This site on L-threonylcarbamoyladenylate synthase, from a Parcubacteria group organism, poses a mixed chemical problem: nonpolar side chains lie among charged ones, across helices, strands and loops. A binder must cover the former without leaving the latter short of partners. All structures and outcomes here are computed predictions, not measurements.

Target sequence: MIRRALSRERVKEAVEVLRLGGIVVFPTETSYGLAVDATNARAVAKVAKLKGRPTEKTFPLIVSSTAMAERYGHLRCLGRRLAKRYWPGALSLVVEARKNSGLARGIIAKDGTIAVRVSSDSTARALSRGLGRPIVSTSANKAGEPSLHDVSHLDFKVDFVLDVGRLPLRRPSTIVRIVEGDMTVLRQGGLRLPKEG

Starting binder, an 80-residue minibinder: MAEDEFGDWSPADRREFSRDAKRAMRRLFRTYRRMRREGASPEDLAEQRQLMRMLLIMAELSPEFGREFKAKYDEVVREQ

Predicted structure:
Amino acid sequence: MIRRALSRERVKEAVEVLRLGGIVVFPTETSYGLAVDATNARAVAKVAKLKGRPTEKTFPLIVSSTAMAERYGHLRCLGRRLAKRYWPGALSLVVEARKNSGLARGIIAKDGTIAVRVSSDSTARALSRGLGRPIVSTSANKAGEPSLHDVSHLDFKVDFVLDVGRLPLRRPSTIVRIVEGDMTVLRQGGLRLPKEG
Amino acid sequence: MAEDEFGDWSPADRREFSRDAKRAMRRLFRTYRRMRREGASPEDLAEQRQLMRMLLIMAELSPEFGREFKAKYDEVVREQ
């Protein structure tokens, strides 16, 4: 399956849509996602309503770099080491959110944590880099429906679509929670781990 | 060279890392023992072993941790 290249201009247009609080469909390493500026409360609320998502569930974030992740969450030394080894990649870290982060309601969980990753998809990283802030990354499908791999099946009204063609079927990210020295695997996904030796 | 890569860590940061790593190791190995007792599939056990080995990255910063990891791995995983 051959991925279509996106022009620099198309990515810049998408970033401008994000700045205005718009919803962007974008490719990730696993499926197409919905992106909004994670610091824009109105935009986050729009996505929550669009997906019919319960208010107690939160949205994961994509950031452009580990440095950006650190501005919003406490990775701790262990998390920083995992990030160095596995980011960019299919690892999501659930970490304590920094106080006064500027993140919208619906991003920080009841226990004070956020879910964050540096995606291996260069378009996903470029959106966050151009915005200068985290983007929400939630699947571009309704609850209970299959993940979106071809934008021709898109069932949401959105403001911009970054169509790179059909995406391959892949496992979701591995999710690891790191809070105050507790490390817990919340989901085993597609992360490539060290071999037995 | 591995020391150079992490040479900007304060003593407090290194202590935090060591505590987190040791706690993570104990929890993941305890989970593996439970899975084996409960008859988990070979595939599920292999996945858990892969997660336990995620901690191998810490041996680069702490030879003591690496030694403890190998000893526990042999005891819990490879012992027959």

Below, residues numbered under 76 are the binder's, and the rest are the target's. Each mutant is made from and compared with the reference, the best design so far.

## Mutant 1

Problem: With tyrosine in place of Glu16 and phenylalanine in place of Leu55, which way does predicted binding move?

Solution: Downward, with no reliable pose. Glu16 pairs with Arg76 and hydrogen-bonds to the Cys77 backbone, while Leu55 rests on Met183. Losing the salt bridge may contribute.

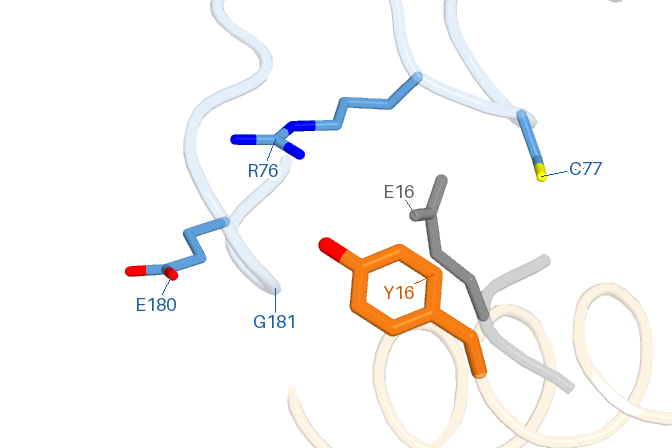
Tyrosine (orange) in place of Glu16 (gray), with target Arg76, Cys77, Glu180 and Gly181 (blue). Only one of the repeated predictions is pictured each time, with dashes for its possible hydrogen bonds; the description keeps to bonds found in a majority of the models.

## Mutant 2

Problem: Do leucine in place of Asp13 and glutamate in place of Arg49 make a better predicted binder?

Solution: No, a worse one, without a dependable placement. Asp13 lies against Cys77 and Arg49 has no stable partner, so the contacts explain little.

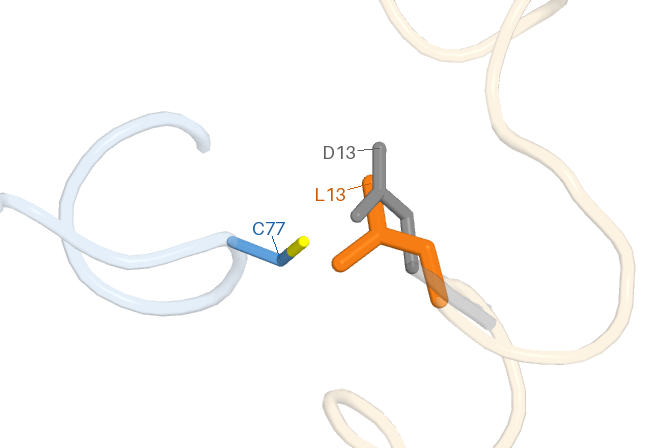
Leucine in place of Asp13, overlaid on the reference pose beside Cys77.

## Mutant 3

Problem: Are isoleucine in place of Phe6 and aspartate in place of Phe17 a predicted improvement or a liability?

Solution: A liability, and the binding mode becomes uncertain. Phe6 leans on Arg81, and Phe17 covers Cys77 and Leu78, a nonpolar patch that probably suits a carboxylate poorly.

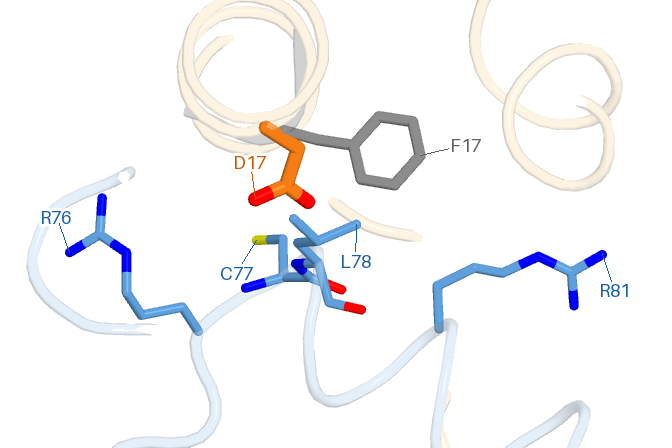
Aspartate in place of Phe17, overlaid on the reference pose near Cys77, Leu78 and Arg81.

## Mutant 4

Problem: Report the expected outcome of aspartate in place of Glu5 and methionine in place of Ala24.

Solution: Likely impaired, with no trustworthy pose. Glu5 touches Lys84 from a loop. Ala24, in the first helix, faces Met183, where a longer side chain may not fit.

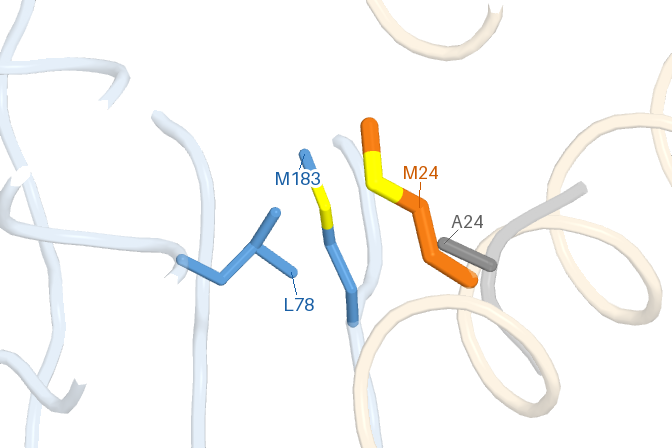
Methionine in place of Ala24, with Leu78 and Met183.

## Mutant 5

Problem: Which way do leucine in place of Ala24 and phenylalanine in place of Tyr73 move predicted binding?

Solution: Downward, again without a settled pose. Tyr73 only grazes Glu196. Both enlargements of Ala24 fare badly, suggesting crowding near Met183, though neither is tested alone.

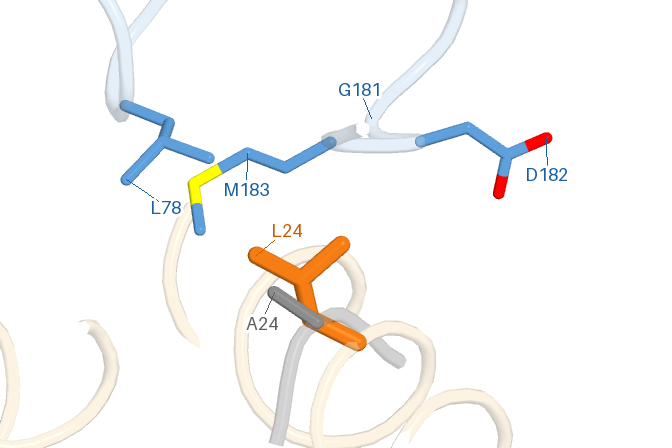
Leucine in place of Ala24, with Leu78, Asp182 and Met183.

## Mutant 6

Problem: Is the binder predicted to be better with histidine in place of Arg49 and isoleucine in place of Met54?

Solution: No, it is worse, and cannot be placed reliably. Arg49 has no lasting contact, but Met54 reaches Tyr86, Met183 and Leu193. Shorter, branched isoleucine may lack that reach.

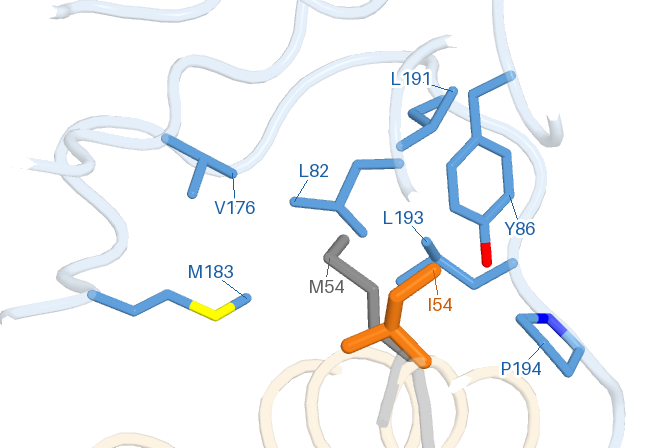
Isoleucine in place of Met54, overlaid on the reference pose near Tyr86, Met183 and Leu193.

## Mutant 7

Problem: Should tryptophan in place of Leu51 and leucine in place of Met58 help or hinder predicted binding?

Solution: They help greatly, and both are carried forward. Leu51, in the second helix, touches Val185, Gln188 and Leu193. Tryptophan keeps these, extends to Thr174, Val176 and Met183, and hydrogen-bonds to Gln188. Position 58 shifts from Leu78 to Arg81 and Leu82. The indole's broad coverage plausibly outweighs hydrogen bonds lost elsewhere, although its share is not isolated.

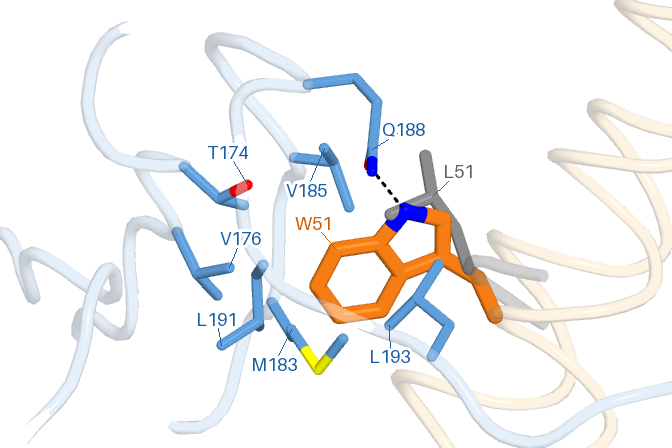
Tryptophan in place of Leu51, with Thr174, Val176, Val185, Gln188 and Leu193.

## Mutant 8

Problem: What is expected from tyrosine in place of both Trp51 and Leu58?

Solution: Binding is likely much impaired, with no credible pose. Tyrosine may fail to reproduce the indole's fit on the strands, or crowd Arg81 and Leu82 from position 58.

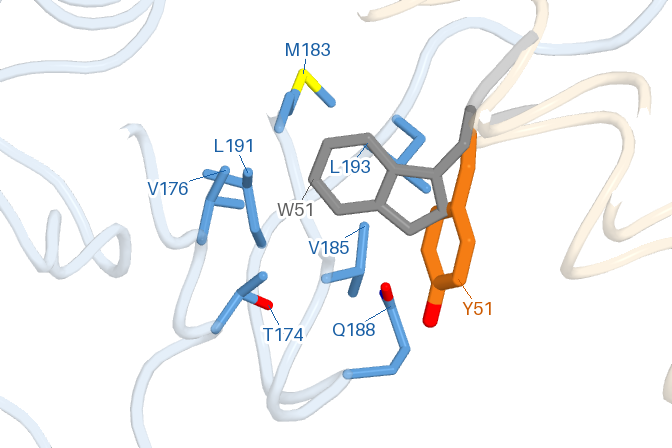
Tyrosine in place of Trp51, overlaid on the reference pose near Val176, Val185 and Gln188.

## Mutant 9

Problem: Give the direction of predicted binding with lysine in place of Arg27 and threonine in place of Ile57.

Solution: Upward, and both join the reference. Lysine keeps arginine's salt bridge to Asp182 and adds hydrogen bonds to Thr184 and the Met183 backbone, suggesting that its compact amine suits this strand. Position 57 gives up Pro194 and only brushes Arg85.

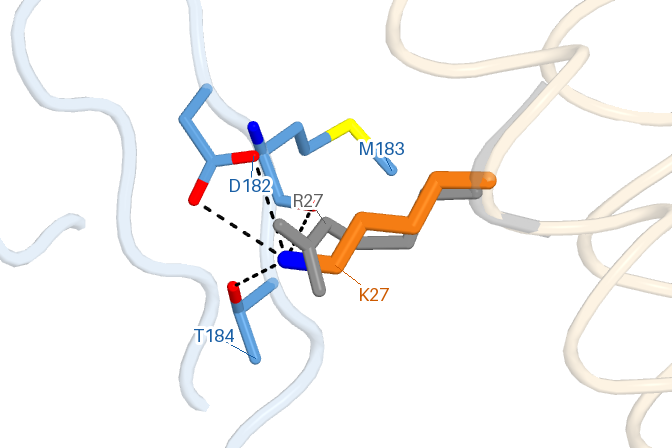
Lysine in place of Arg27, with Asp182, Met183 and Thr184.

## Mutant 10

Problem: Do glutamine in place of Glu47 and tyrosine in place of Arg53 yield a better predicted binder?

Solution: Yes, and both are kept. Glutamine, whose amide can donate as well as accept, adds a hydrogen bond to the existing Gln188 contact. Tyrosine trades arginine's Glu196 salt bridge and backbone hydrogen bonds for packing along Pro194, Lys195 and Glu196. Thr57 also gains hydrogen bonds to Arg85, so credit may be shared.

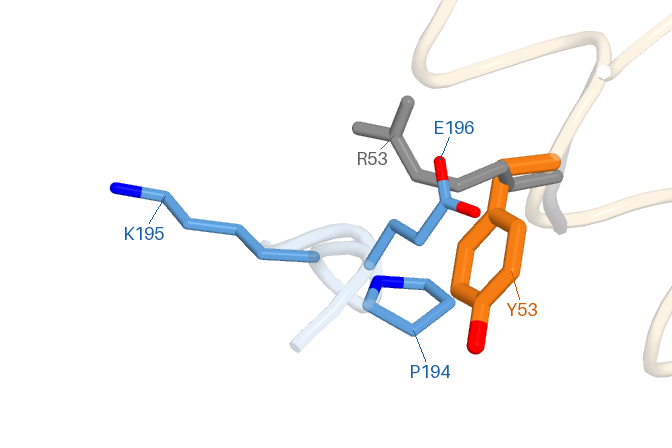
Tyrosine in place of Arg53, with Pro194, Lys195 and Glu196.

## Mutant 11

Problem: Are leucine in place of Asp13 and valine in place of Trp51 a predicted asset or a liability?

Solution: A large liability. Of tryptophan's partners, valine keeps only Val185, probably being too small to span the strands. Leu13 scarcely meets Cys77, which aspartate lies against.

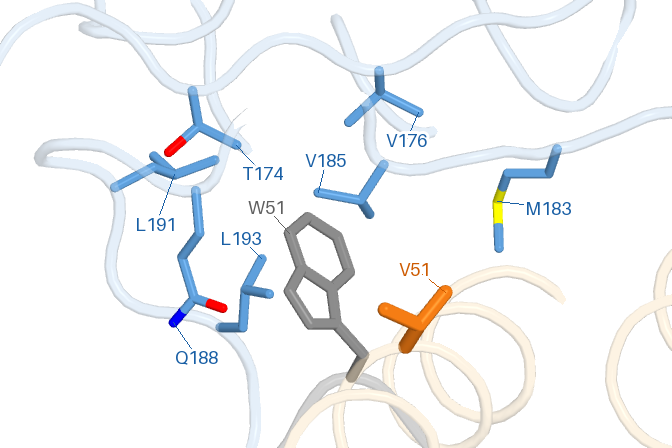
Valine in place of Trp51, with Thr174, Val176, Val185 and Gln188.

## Mutant 12

Problem: Report the expected outcome of isoleucine in place of Trp51 and valine in place of Leu55.

Solution: Likely impaired. Isoleucine holds Val185 and Gln188 but loses Thr174, Val176, Leu193 and the hydrogen bond. Position 55 moves from grazing Leu78 to resting on Met183, apparently too little compensation.

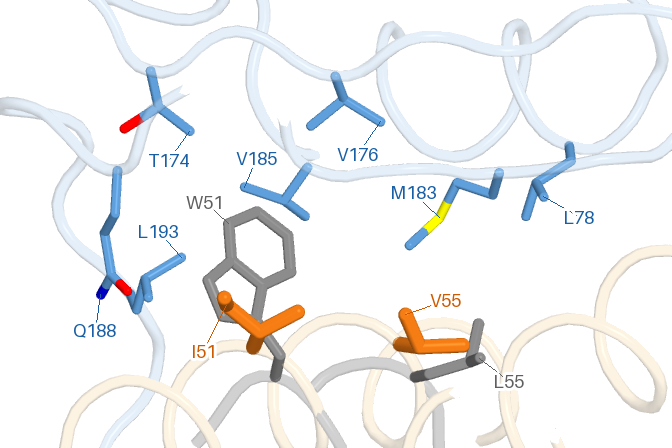
Isoleucine in place of Trp51 and valine in place of Leu55, with Met183, Val185 and Gln188.

## Mutant 13

Problem: Which way does predicted binding go with arginine in place of Tyr53 and phenylalanine in place of Met54?

Solution: Sharply downward. Arginine touches only Glu196, without regaining its earlier salt bridge, and Thr57 loses its hydrogen bonds to Arg85. Phenylalanine keeps methionine's partners, Leu82, Tyr86, Leu193 and Pro194, though its rigid ring might displace neighbors.

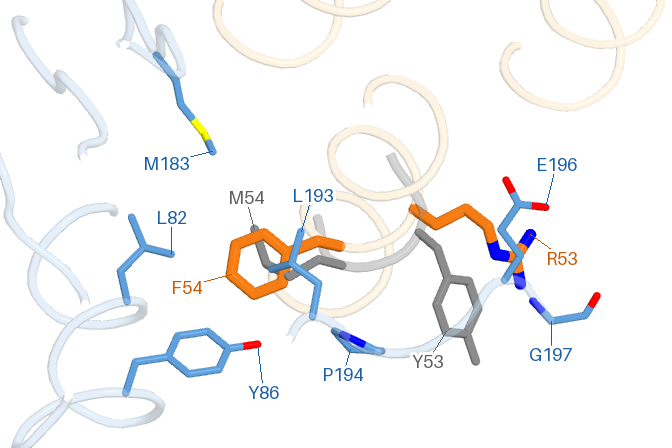
Arginine in place of Tyr53 and phenylalanine in place of Met54, with Tyr86, Pro194 and Glu196.

## Mutant 14

Problem: Do arginine in place of Gln47 and phenylalanine in place of Leu55 give a better predicted binder?

Solution: No, a far worse one. Arginine touches Gln188 without glutamine's hydrogen bond. Phenylalanine gains packing on Leu78 and Met183, but Leu58 loses Leu82, perhaps through crowding. The contacts only partly explain so large a drop.

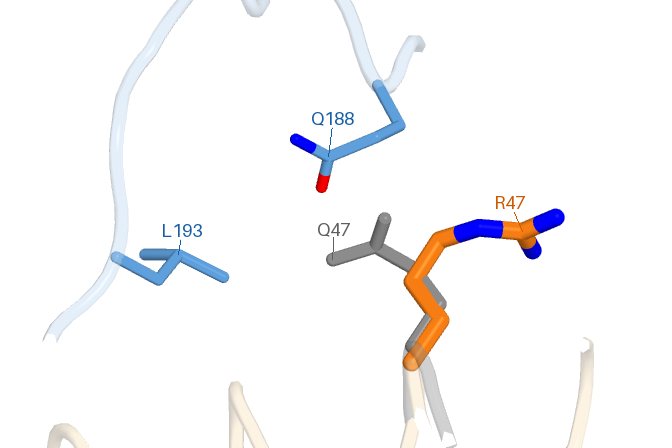
Arginine in place of Gln47, with Gln188 and Leu193.

## Mutant 15

Problem: Are alanine in place of Phe6 and threonine in place of Trp51 expected to help or harm binding?

Solution: They harm it greatly. Alanine nearly loses Arg81, and threonine retains only Val185. Both remove large rings, presumably leaving target surface uncovered.

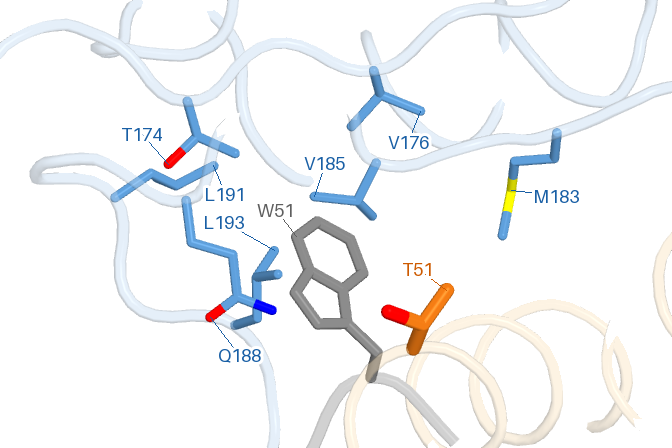
Threonine in place of Trp51, with Thr174, Val176, Val185 and Leu193.

## Mutant 16

Problem: What is the expected outcome of lysine in place of Glu16 and threonine in place of Arg23?

Solution: Likely impaired. Lysine still touches Cys77 but loses the backbone hydrogen bond and the contact with Arg76, which may repel it. Threonine merely skims Gly181, giving up arginine's Asp182 salt bridge and hydrogen bond to the Glu180 backbone.

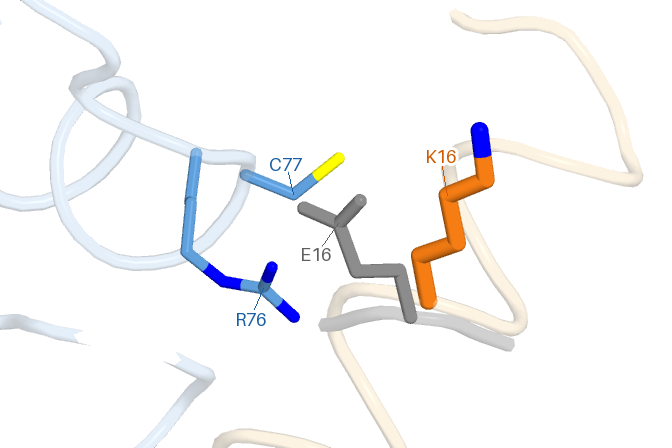
Lysine in place of Glu16, with Arg76 and Cys77.

## Mutant 17

Problem: Indicate any change in predicted binding with tyrosine in place of Lys27 and phenylalanine in place of Tyr53.

Solution: There is no clear change, so the reference stays. Tyr27 exchanges the Asp182 salt bridge and Thr184 hydrogen bond for packing on Met183 and Thr184 and a bond to the Val185 backbone. Phe53 slides from Pro194 and Lys195 toward Gly197, keeping Glu196. Gains and losses may cancel.

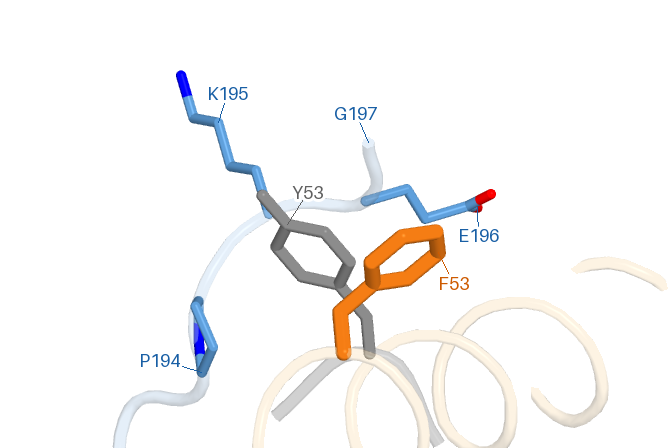
Phenylalanine in place of Tyr53, with Pro194, Lys195, Glu196 and Gly197.

## The final design

Mutant 10 is the best overall, predicted to bind far better than the start, with a confidently modelled interface. It carries the mutations Lys27, Gln47, Trp51, Tyr53, Thr57 and Leu58.

Final sequence: MAEDEFGDWSPADRREFSRDAKRAMRKLFRTYRRMRREGASPEDLAQQRQWMYMLLTLAELSPEFGREFKAKYDEVVREQ

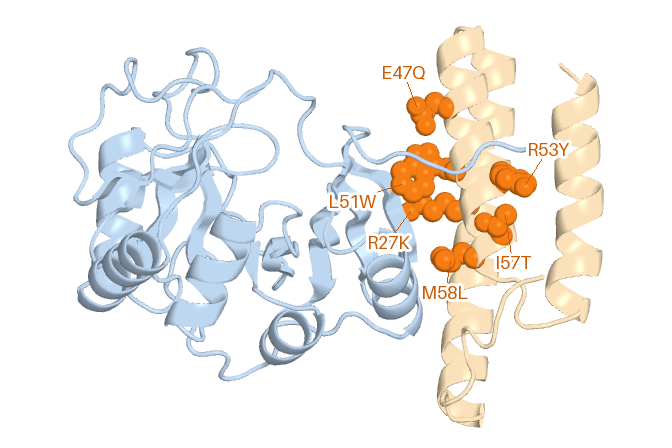
The final complex, with the target pale blue, the binder pale orange and mutated side chains as orange spheres.

## What the target wants

Because mutations come in pairs, individual preferences are inferences. The predictions most consistently favor tryptophan at binder position 51, spanning the target's strands and hydrogen-bonding to Gln188; every mutant replacing it loses ground. Nearby they favor flexible Met54 and aliphatic Leu58 against Leu82, an aromatic ring at 53 along the target's tail, and neutral hydrogen-bonding groups at 47 and 57, facing Gln188 and Arg85.

On the binder's other flank, they favor Phe6 and Phe17 against Arg81 and the Cys77–Leu78 patch, acidic Glu16 near Arg76, and basic Arg23 near Asp182. Position 27 suits lysine, though tyrosine appears tolerable.

The predictions discourage shrinking position 51, enlarging Ala24, and placing phenylalanine at 55, a charge at 17 or a positive charge at 16.